The starting design is a 119-residue nanobody whose three binding loops, CDR1 to CDR3, lie across strands and loops of an Imm1 family immunity protein from Polymorphospora.

Target sequence: MKFAVQWGRNAAVPVATVEELDTVLDHITDERRPQMVNLFNPDHGDPWDEQRILQIGLGNPDRSFAYLDPDQVWAVDPTLEPASEPIWFNYGGTPTEYSTARTRIHPATARQAARDFLTTDGQRPGHIDWQPMTGQV

Starting nanobody: QVQLVESGGGLVQAGGSLRLSCAASGITSRNIVIGWYRQAPGKERELVAGILFSTKITYYADSVKGRFTISRDNAKNTVYLQMNSLKPEDTAVYYCAARSIRRGEPQYWGQGTQVTVSS

Every structure and binding outcome here comes from computation, not experiment. Numbering runs sequentially along each chain, not by an antibody scheme.

The binder's Val2, Ile27, Ser29, Ile32 and Tyr108 gather around target Trp48, while its Val33, Leu52 and Tyr59 meet target Tyr91. CDR2 also rests against target Tyr67 and Trp74, and CDR3 reaches target Asn38, Phe40 and Ile53. Each variant makes two replacements in the template, the best nanobody so far.

Is the Asn31→Gln, Ile32→Val variant predicted to be the better binder? Asn31 touches target Ile53 and hydrogen-bonds to target Asp69 and the Gln51 backbone; Ile32 leans on target Trp48.

Prediction: Yes, better, and it becomes the template. Gln31 keeps both hydrogen bonds and touches target Glu50, while Val32 stays on target Trp48. The binder's Ser54 gains hydrogen bonds as its Thr28 and Ser29 lose some. The longer amide and smaller hydrophobe may let the loops settle more comfortably.

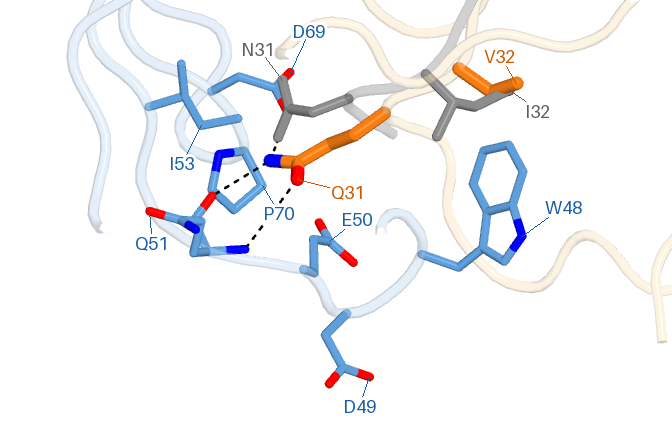
Asn31→Gln and Ile32→Val near target Trp48, Glu50 and Asp69, with old side chains gray, new ones orange and target residues blue. Throughout, dashed lines are the polar contacts of just the one model drawn; only those that persist from model to model count as bonds in the text.

Is Gln31→Lys with Tyr108→Phe a favourable change? Gln31 hydrogen-bonds to target Asp69, and Tyr108 sits against target Trp48.

Prediction: No, unfavourable. Phe108 keeps its contact and adds target Pro47. Lys31 touches target Asp69 without hydrogen-bonding to it, suggesting that an opposite charge is no substitute for a well-placed amide.

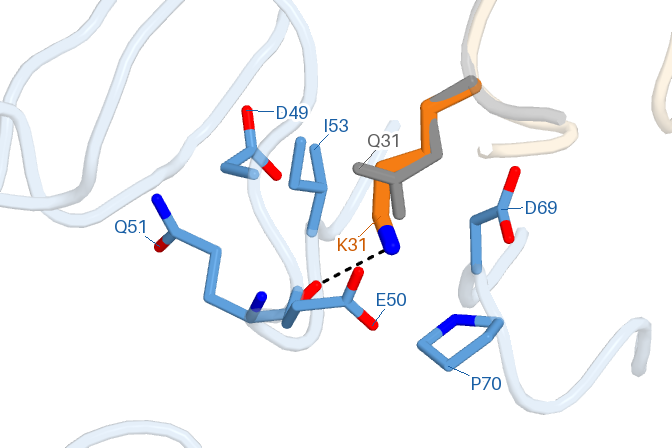
Gln31→Lys beside target Gln51, Ile53 and Asp69.

Do Arg102→Leu and Gly104→Met cost any predicted binding? The binder's Arg102 touches target Phe40, Pro47 and Ile53 and hydrogen-bonds to the target backbone at His44 and Asp46. Gly104 only grazes the surface.

Prediction: No cost; binding holds about level, and the template stays. Leu102 fits against target Asn38, Phe40 and Ile53, and Met104 reaches target Arg9. The new packing may offset the lost hydrogen bonds.

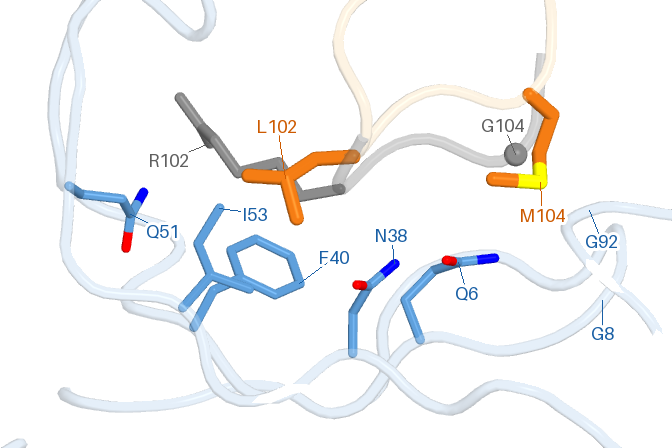
Arg102→Leu and Gly104→Met with target Asn38, Phe40, Ile53 and Gly92.

Is the Val32→Arg, Tyr59→Ala variant expected to bind more poorly than the template? Val32 contacts target Trp48, and Tyr59 covers target Thr94 and Thr96.

Prediction: Yes, far more poorly. No reliable placement on the target emerges. Plausibly, a long charged side chain is hard to fit in valine's place, while alanine gives up the ring's packing surface.

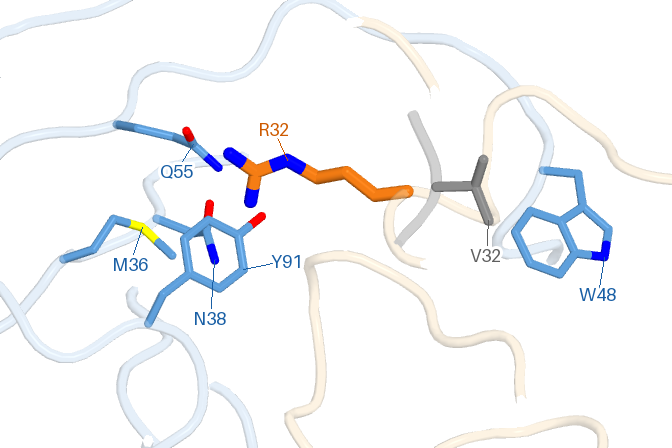
Val32→Arg laid onto the template's pose, near target Asn38, Trp48 and Tyr91.

How do Leu52→Pro and Ile57→Phe alter the interaction? Leu52 touches target Tyr91, and Ile57 touches target Tyr98.

Prediction: The interaction is diminished. Pro52 still meets target Tyr91, and Phe57 spreads across target Trp74, Tyr91, Thr96, Tyr98 and Arg102. However, the binder's Thr55 loses target Trp74, and its Arg99 loses target Tyr91. The ring may displace its neighbours, or proline may strain the backbone.

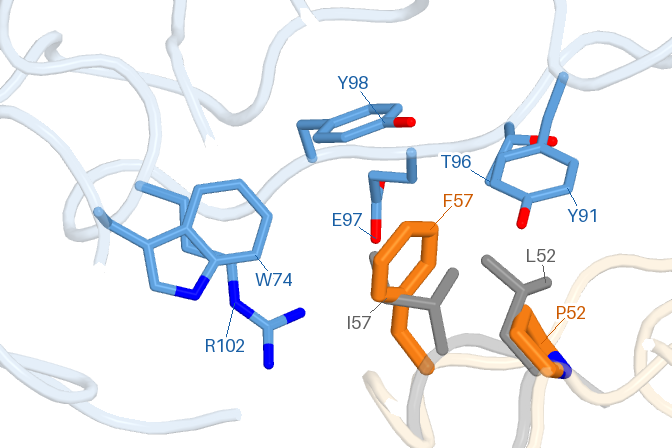
Leu52→Pro and Ile57→Phe among target Trp74, Tyr91 and Tyr98.

Do Ser54→His and Ile101→Ser make a better predicted binder? Ser54 hydrogen-bonds to target Asp69 and Gln72. Ile101 touches target Ile53 and Asp69, and its backbone bonds to target Asn38.

Prediction: No, far worse. The complex is too uncertain to read contacts from. Histidine may crowd a small polar site, and serine offers little of isoleucine's hydrophobic surface.

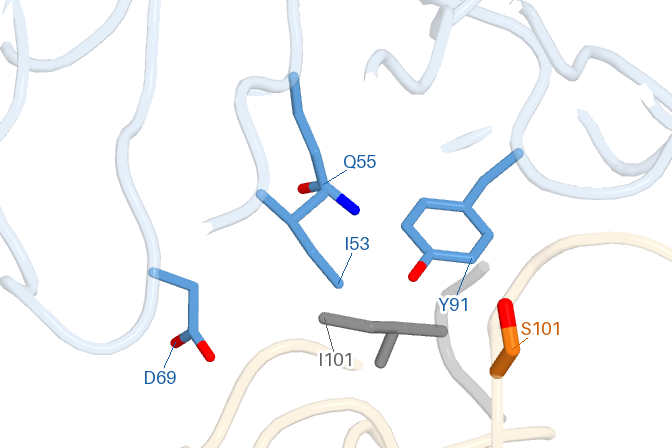
Ile101→Ser laid onto the template's pose, with target Ile53, Gln55, Asp69 and Tyr91.

Would Val33→Leu with Arg99→Gly favour binding in the model? Both existing side chains rest on target Tyr91.

Prediction: No, the pair is unfavourable. Leu33 keeps that contact, but Gly99 loses it and merely brushes target Trp48. Removing a side chain probably leaves the tyrosine less covered, and glycine may also loosen CDR3.

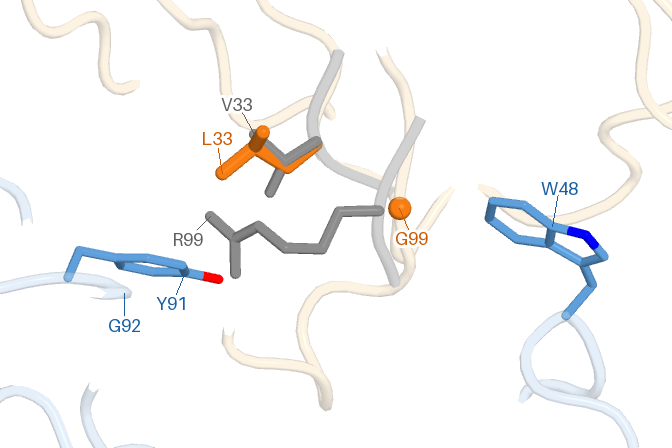
Val33→Leu and Arg99→Gly with target Trp48, Tyr91 and Gly92.

Is there a predicted binding cost to Arg99→Trp with Arg102→Leu? The binder's Arg99 lies against target Tyr91, and its Arg102 against target Phe40, Pro47 and Ile53.

Prediction: No, it gains binding and becomes the template. Trp99 and the binder's Ile101 backbone both hydrogen-bond to target Tyr91, while Leu102 meets target Asn38, Phe40 and Ile53. Tryptophan's rigid ring and NH donor may suit this spot, though the gain belongs to the pair.

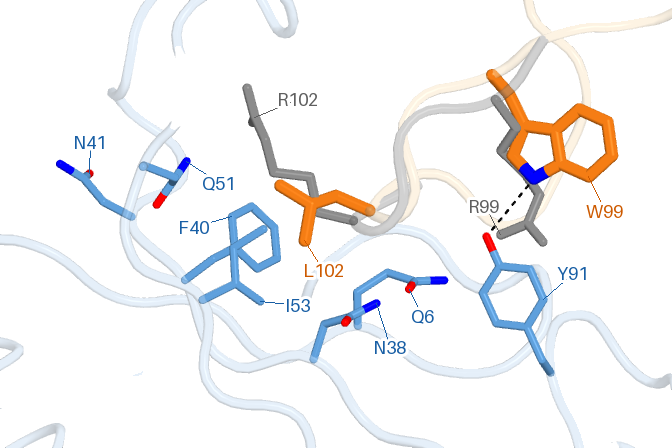
Arg99→Trp and Arg102→Leu near target Asn38, Phe40, Ile53 and Tyr91.

Should we expect weaker binding from Thr55→Ile with Gly104→Glu? Thr55 touches target Tyr67 and Trp74, and its backbone bonds to the target's Arg102. Gly104 has only glancing contacts.

Prediction: Yes, much weaker. Ile55 touches target Tyr67 and Val137 but loses the tryptophan contact and backbone bond, and the binder's Ile57 leaves target Tyr98. Glu104 reaches target Arg9 without forming a salt bridge. Extra bulk at position 55 may shift CDR2.

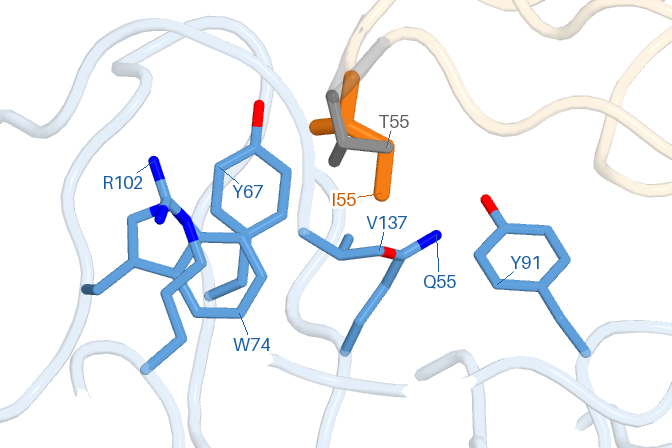
Thr55→Ile among target Tyr67, Trp74, Arg102 and Val137.

What do Lys56→Gly and Ile101→Val do to the interaction? Lys56 has no lasting target contact. Ile101 touches target Tyr91, and its backbone bonds to target Asn38 and Tyr91.

Prediction: The interaction is enhanced, and both replacements join the template. Val101 keeps the same partners and Gly56 finds none, so the contacts do not explain the gain. Glycine might ease the CDR2 turn.

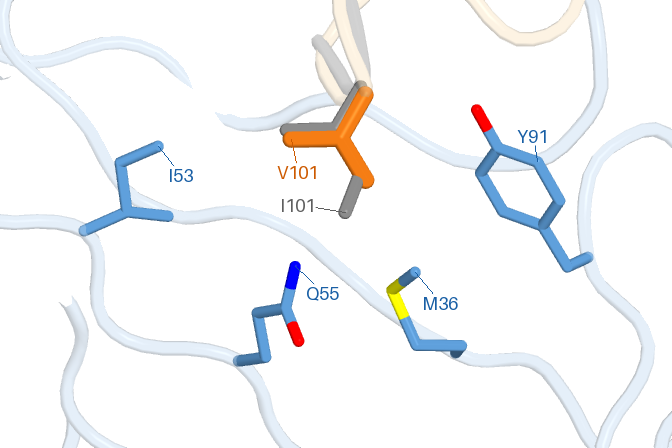
Ile101→Val with target Met36, Ile53, Gln55 and Tyr91.

Is the Gln31→Asn, Gly104→Met variant predicted to bind better? Gln31 touches target Glu50 and Ile53 and bonds to target Gln51 and Asp69; Gly104 skims the surface near target Arg9.

Prediction: No, far worse, with no dependable binding arrangement. Asparagine's shorter reach or methionine's bulk could matter. Each was accommodated in an earlier design, so the penalty probably depends on the surrounding sequence.

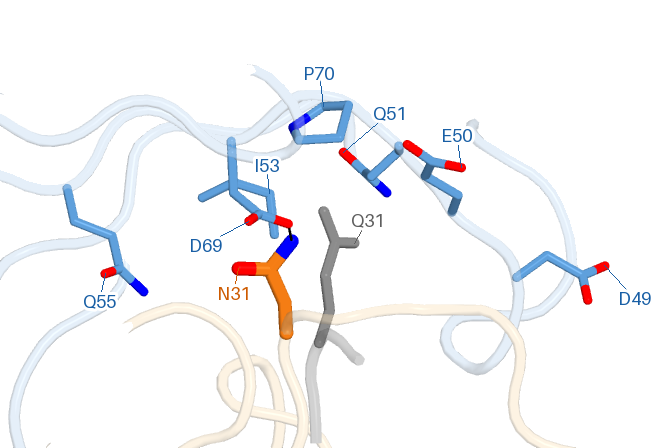
Gln31→Asn near target Glu50, Gln51, Ile53 and Asp69.

Is pairing Arg30→Lys with Gln31→Ile favourable? Arg30's backbone bonds to target Glu50, and Gln31 bonds to target Gln51 and Asp69.

Prediction: No, strongly unfavourable. The binder's position cannot be modelled with confidence. Lysine preserves the charge, but isoleucine's side chain cannot hydrogen-bond, so losing the amide is a plausible cause.

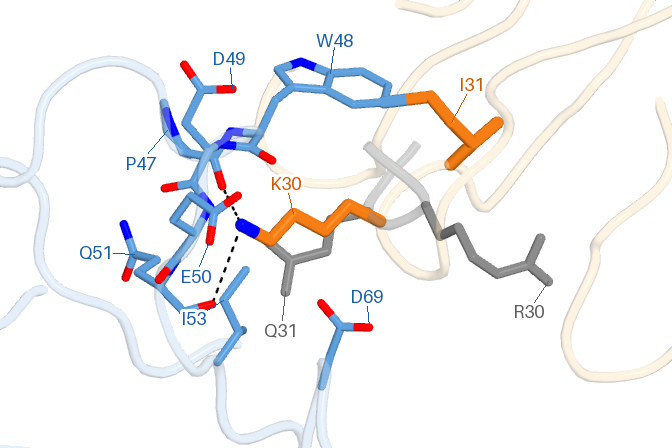
Arg30→Lys and Gln31→Ile with target Trp48, Glu50, Gln51 and Asp69.

Do Ser29→Arg and Val33→Phe give up any modelled binding? Ser29 sits against target Trp48, and Val33 against target Tyr91.

Prediction: Yes, a great deal is lost, and no convincing complex appears. Both replacements put large side chains where small ones meet aromatic rings, so crowding is a reasonable guess.

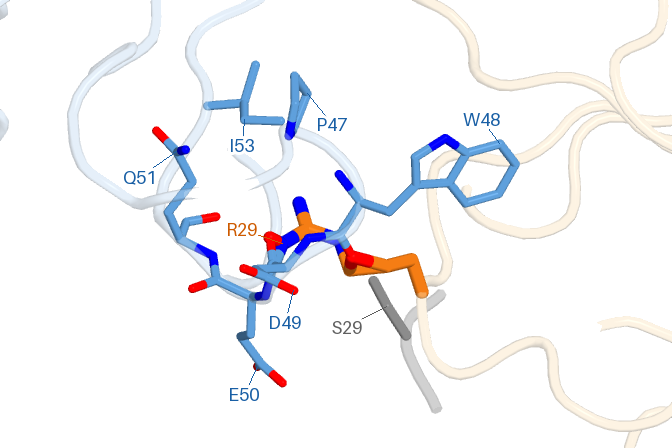
Ser29→Arg near target Trp48, Asp49 and Glu50.

Is the Arg30→Thr, Thr55→His variant predicted to bind less well than the template? Arg30's backbone bonds to target Glu50. Thr55 contacts target Tyr67 and Trp74, with a backbone bond to target Arg102.

Prediction: Yes, far less well. Thr30 bonds to target Glu50, and His55 keeps both aromatic contacts and bonds to target Gln55. The link to target Arg102 disappears, however, hinting that backbone placement matters more than a new side-chain bond.

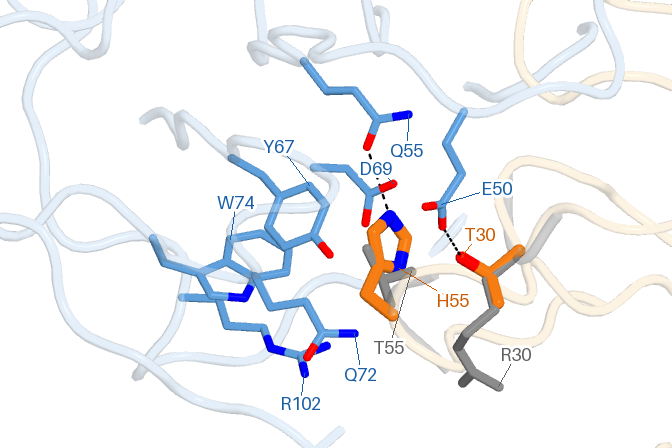
Arg30→Thr and Thr55→His with target Glu50, Gln55, Tyr67 and Trp74.

How does the interaction respond to Ser54→Leu and Thr55→Tyr? Ser54's backbone bonds to target Tyr67, and Thr55's to target Arg102.

Prediction: It is greatly diminished. Both backbone bonds go, and hydrophobic Leu54 lands against the target's charged Asp69. Tyr55 bonds to target Gln55 and touches target Tyr67, Trp74, Tyr91 and Val137, but the binder's Val33, Leu47 and Ile57 lose their usual partners. The Ile55 variant loses these same contacts, again suggesting that bulk here unseats the binder.

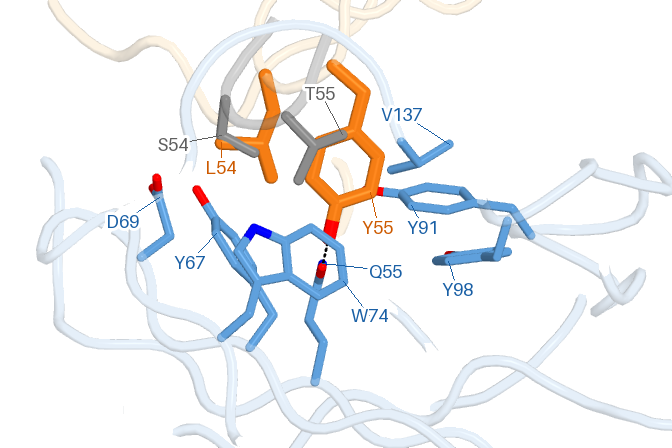
Ser54→Leu and Thr55→Tyr among target Tyr67, Asp69, Trp74 and Tyr91.

Do Val33→Asn and Leu102→Glu improve predicted binding? Val33 touches target Tyr91, and Leu102 touches target Asn38, Phe40 and Ile53.

Prediction: No, it is far worse. Asn33 adds a hydrogen bond to target Tyr91, but the binder's Tyr59 loses target Tyr91 and Thr96. Glu102 meets target Phe40 and Pro47, leaving Asn38 and Ile53. A carboxylate probably suits this largely hydrophobic patch, near an acidic loop, less than leucine or arginine does.

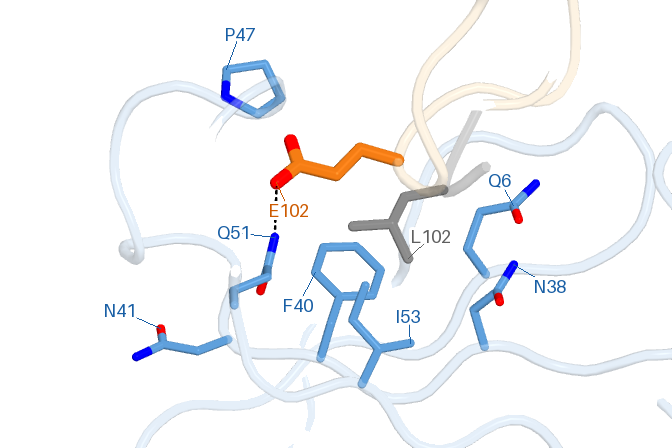
Leu102→Glu with target Asn38, Phe40, Pro47 and Ile53.

Is Thr58→Asn with Gly104→Met a favourable move? Thr58 hardly reaches target Thr96, and Gly104 makes only faint contact around target Arg9, Tyr91 and Gly92.

Prediction: No, strongly unfavourable. Asn58 stays peripheral, while Met104 presses on target Tyr91 and Gly92. The binder's Trp99 loses its hydrogen bond to that tyrosine, and its Val101 stops packing there. Methionine may disturb this arrangement, which would fit its being tolerated earlier, before Trp99 was present.

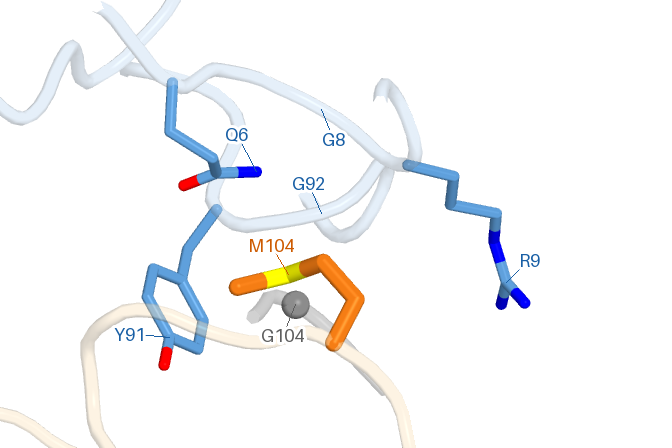
Gly104→Met beside target Arg9, Tyr91 and Gly92.

The best design overall carries Asn31→Gln, Ile32→Val, Lys56→Gly, Arg99→Trp, Ile101→Val and Arg102→Leu. It is predicted to bind far better than the start, with a confidently modelled interface.

Final sequence: QVQLVESGGGLVQAGGSLRLSCAASGITSRQVVIGWYRQAPGKERELVAGILFSTGITYYADSVKGRFTISRDNAKNTVYLQMNSLKPEDTAVYYCAAWSVLRGEPQYWGQGTQVTVSS

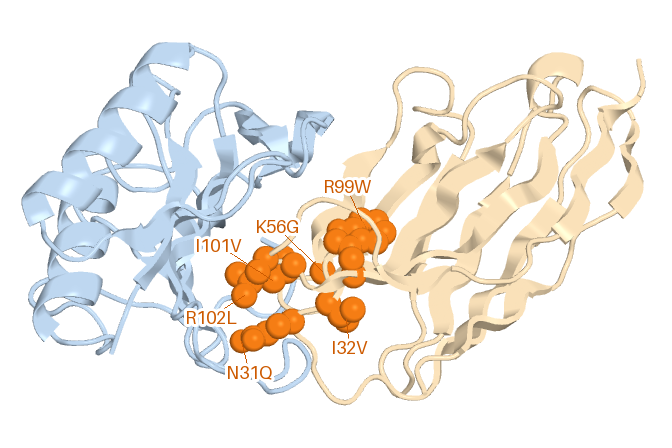
The whole final complex, with the target pale blue, the binder pale orange and side chains that differ from the start as orange spheres.

What does this target want? Replacements come in pairs, so single-position lessons are inferences. The predictions favour surrounding two target rings: Trp48 with the binder's Val2, Ile27, Ser29, Val32 and Tyr108, and Tyr91 with the binder's Val33, Leu52, Tyr59, Trp99 and Val101. They also favour glutamine's amide at binder position 31, bridging target Gln51 and Asp69, and a hydrophobic leucine at 102 against target Phe40 and Ile53. In CDR2, they prefer small Ser54 and Thr55 with their backbone hydrogen bonds intact, followed by Gly56.

On the binder, the predictions argue against bulk at 29, 32, 33, 54 and 55, and at 104 once Trp99 is present. They also discourage stripping away packing at 59, 99 or 101, or putting an acid at 102. Above all, they favour additions that preserve the fit around the target's aromatic rings.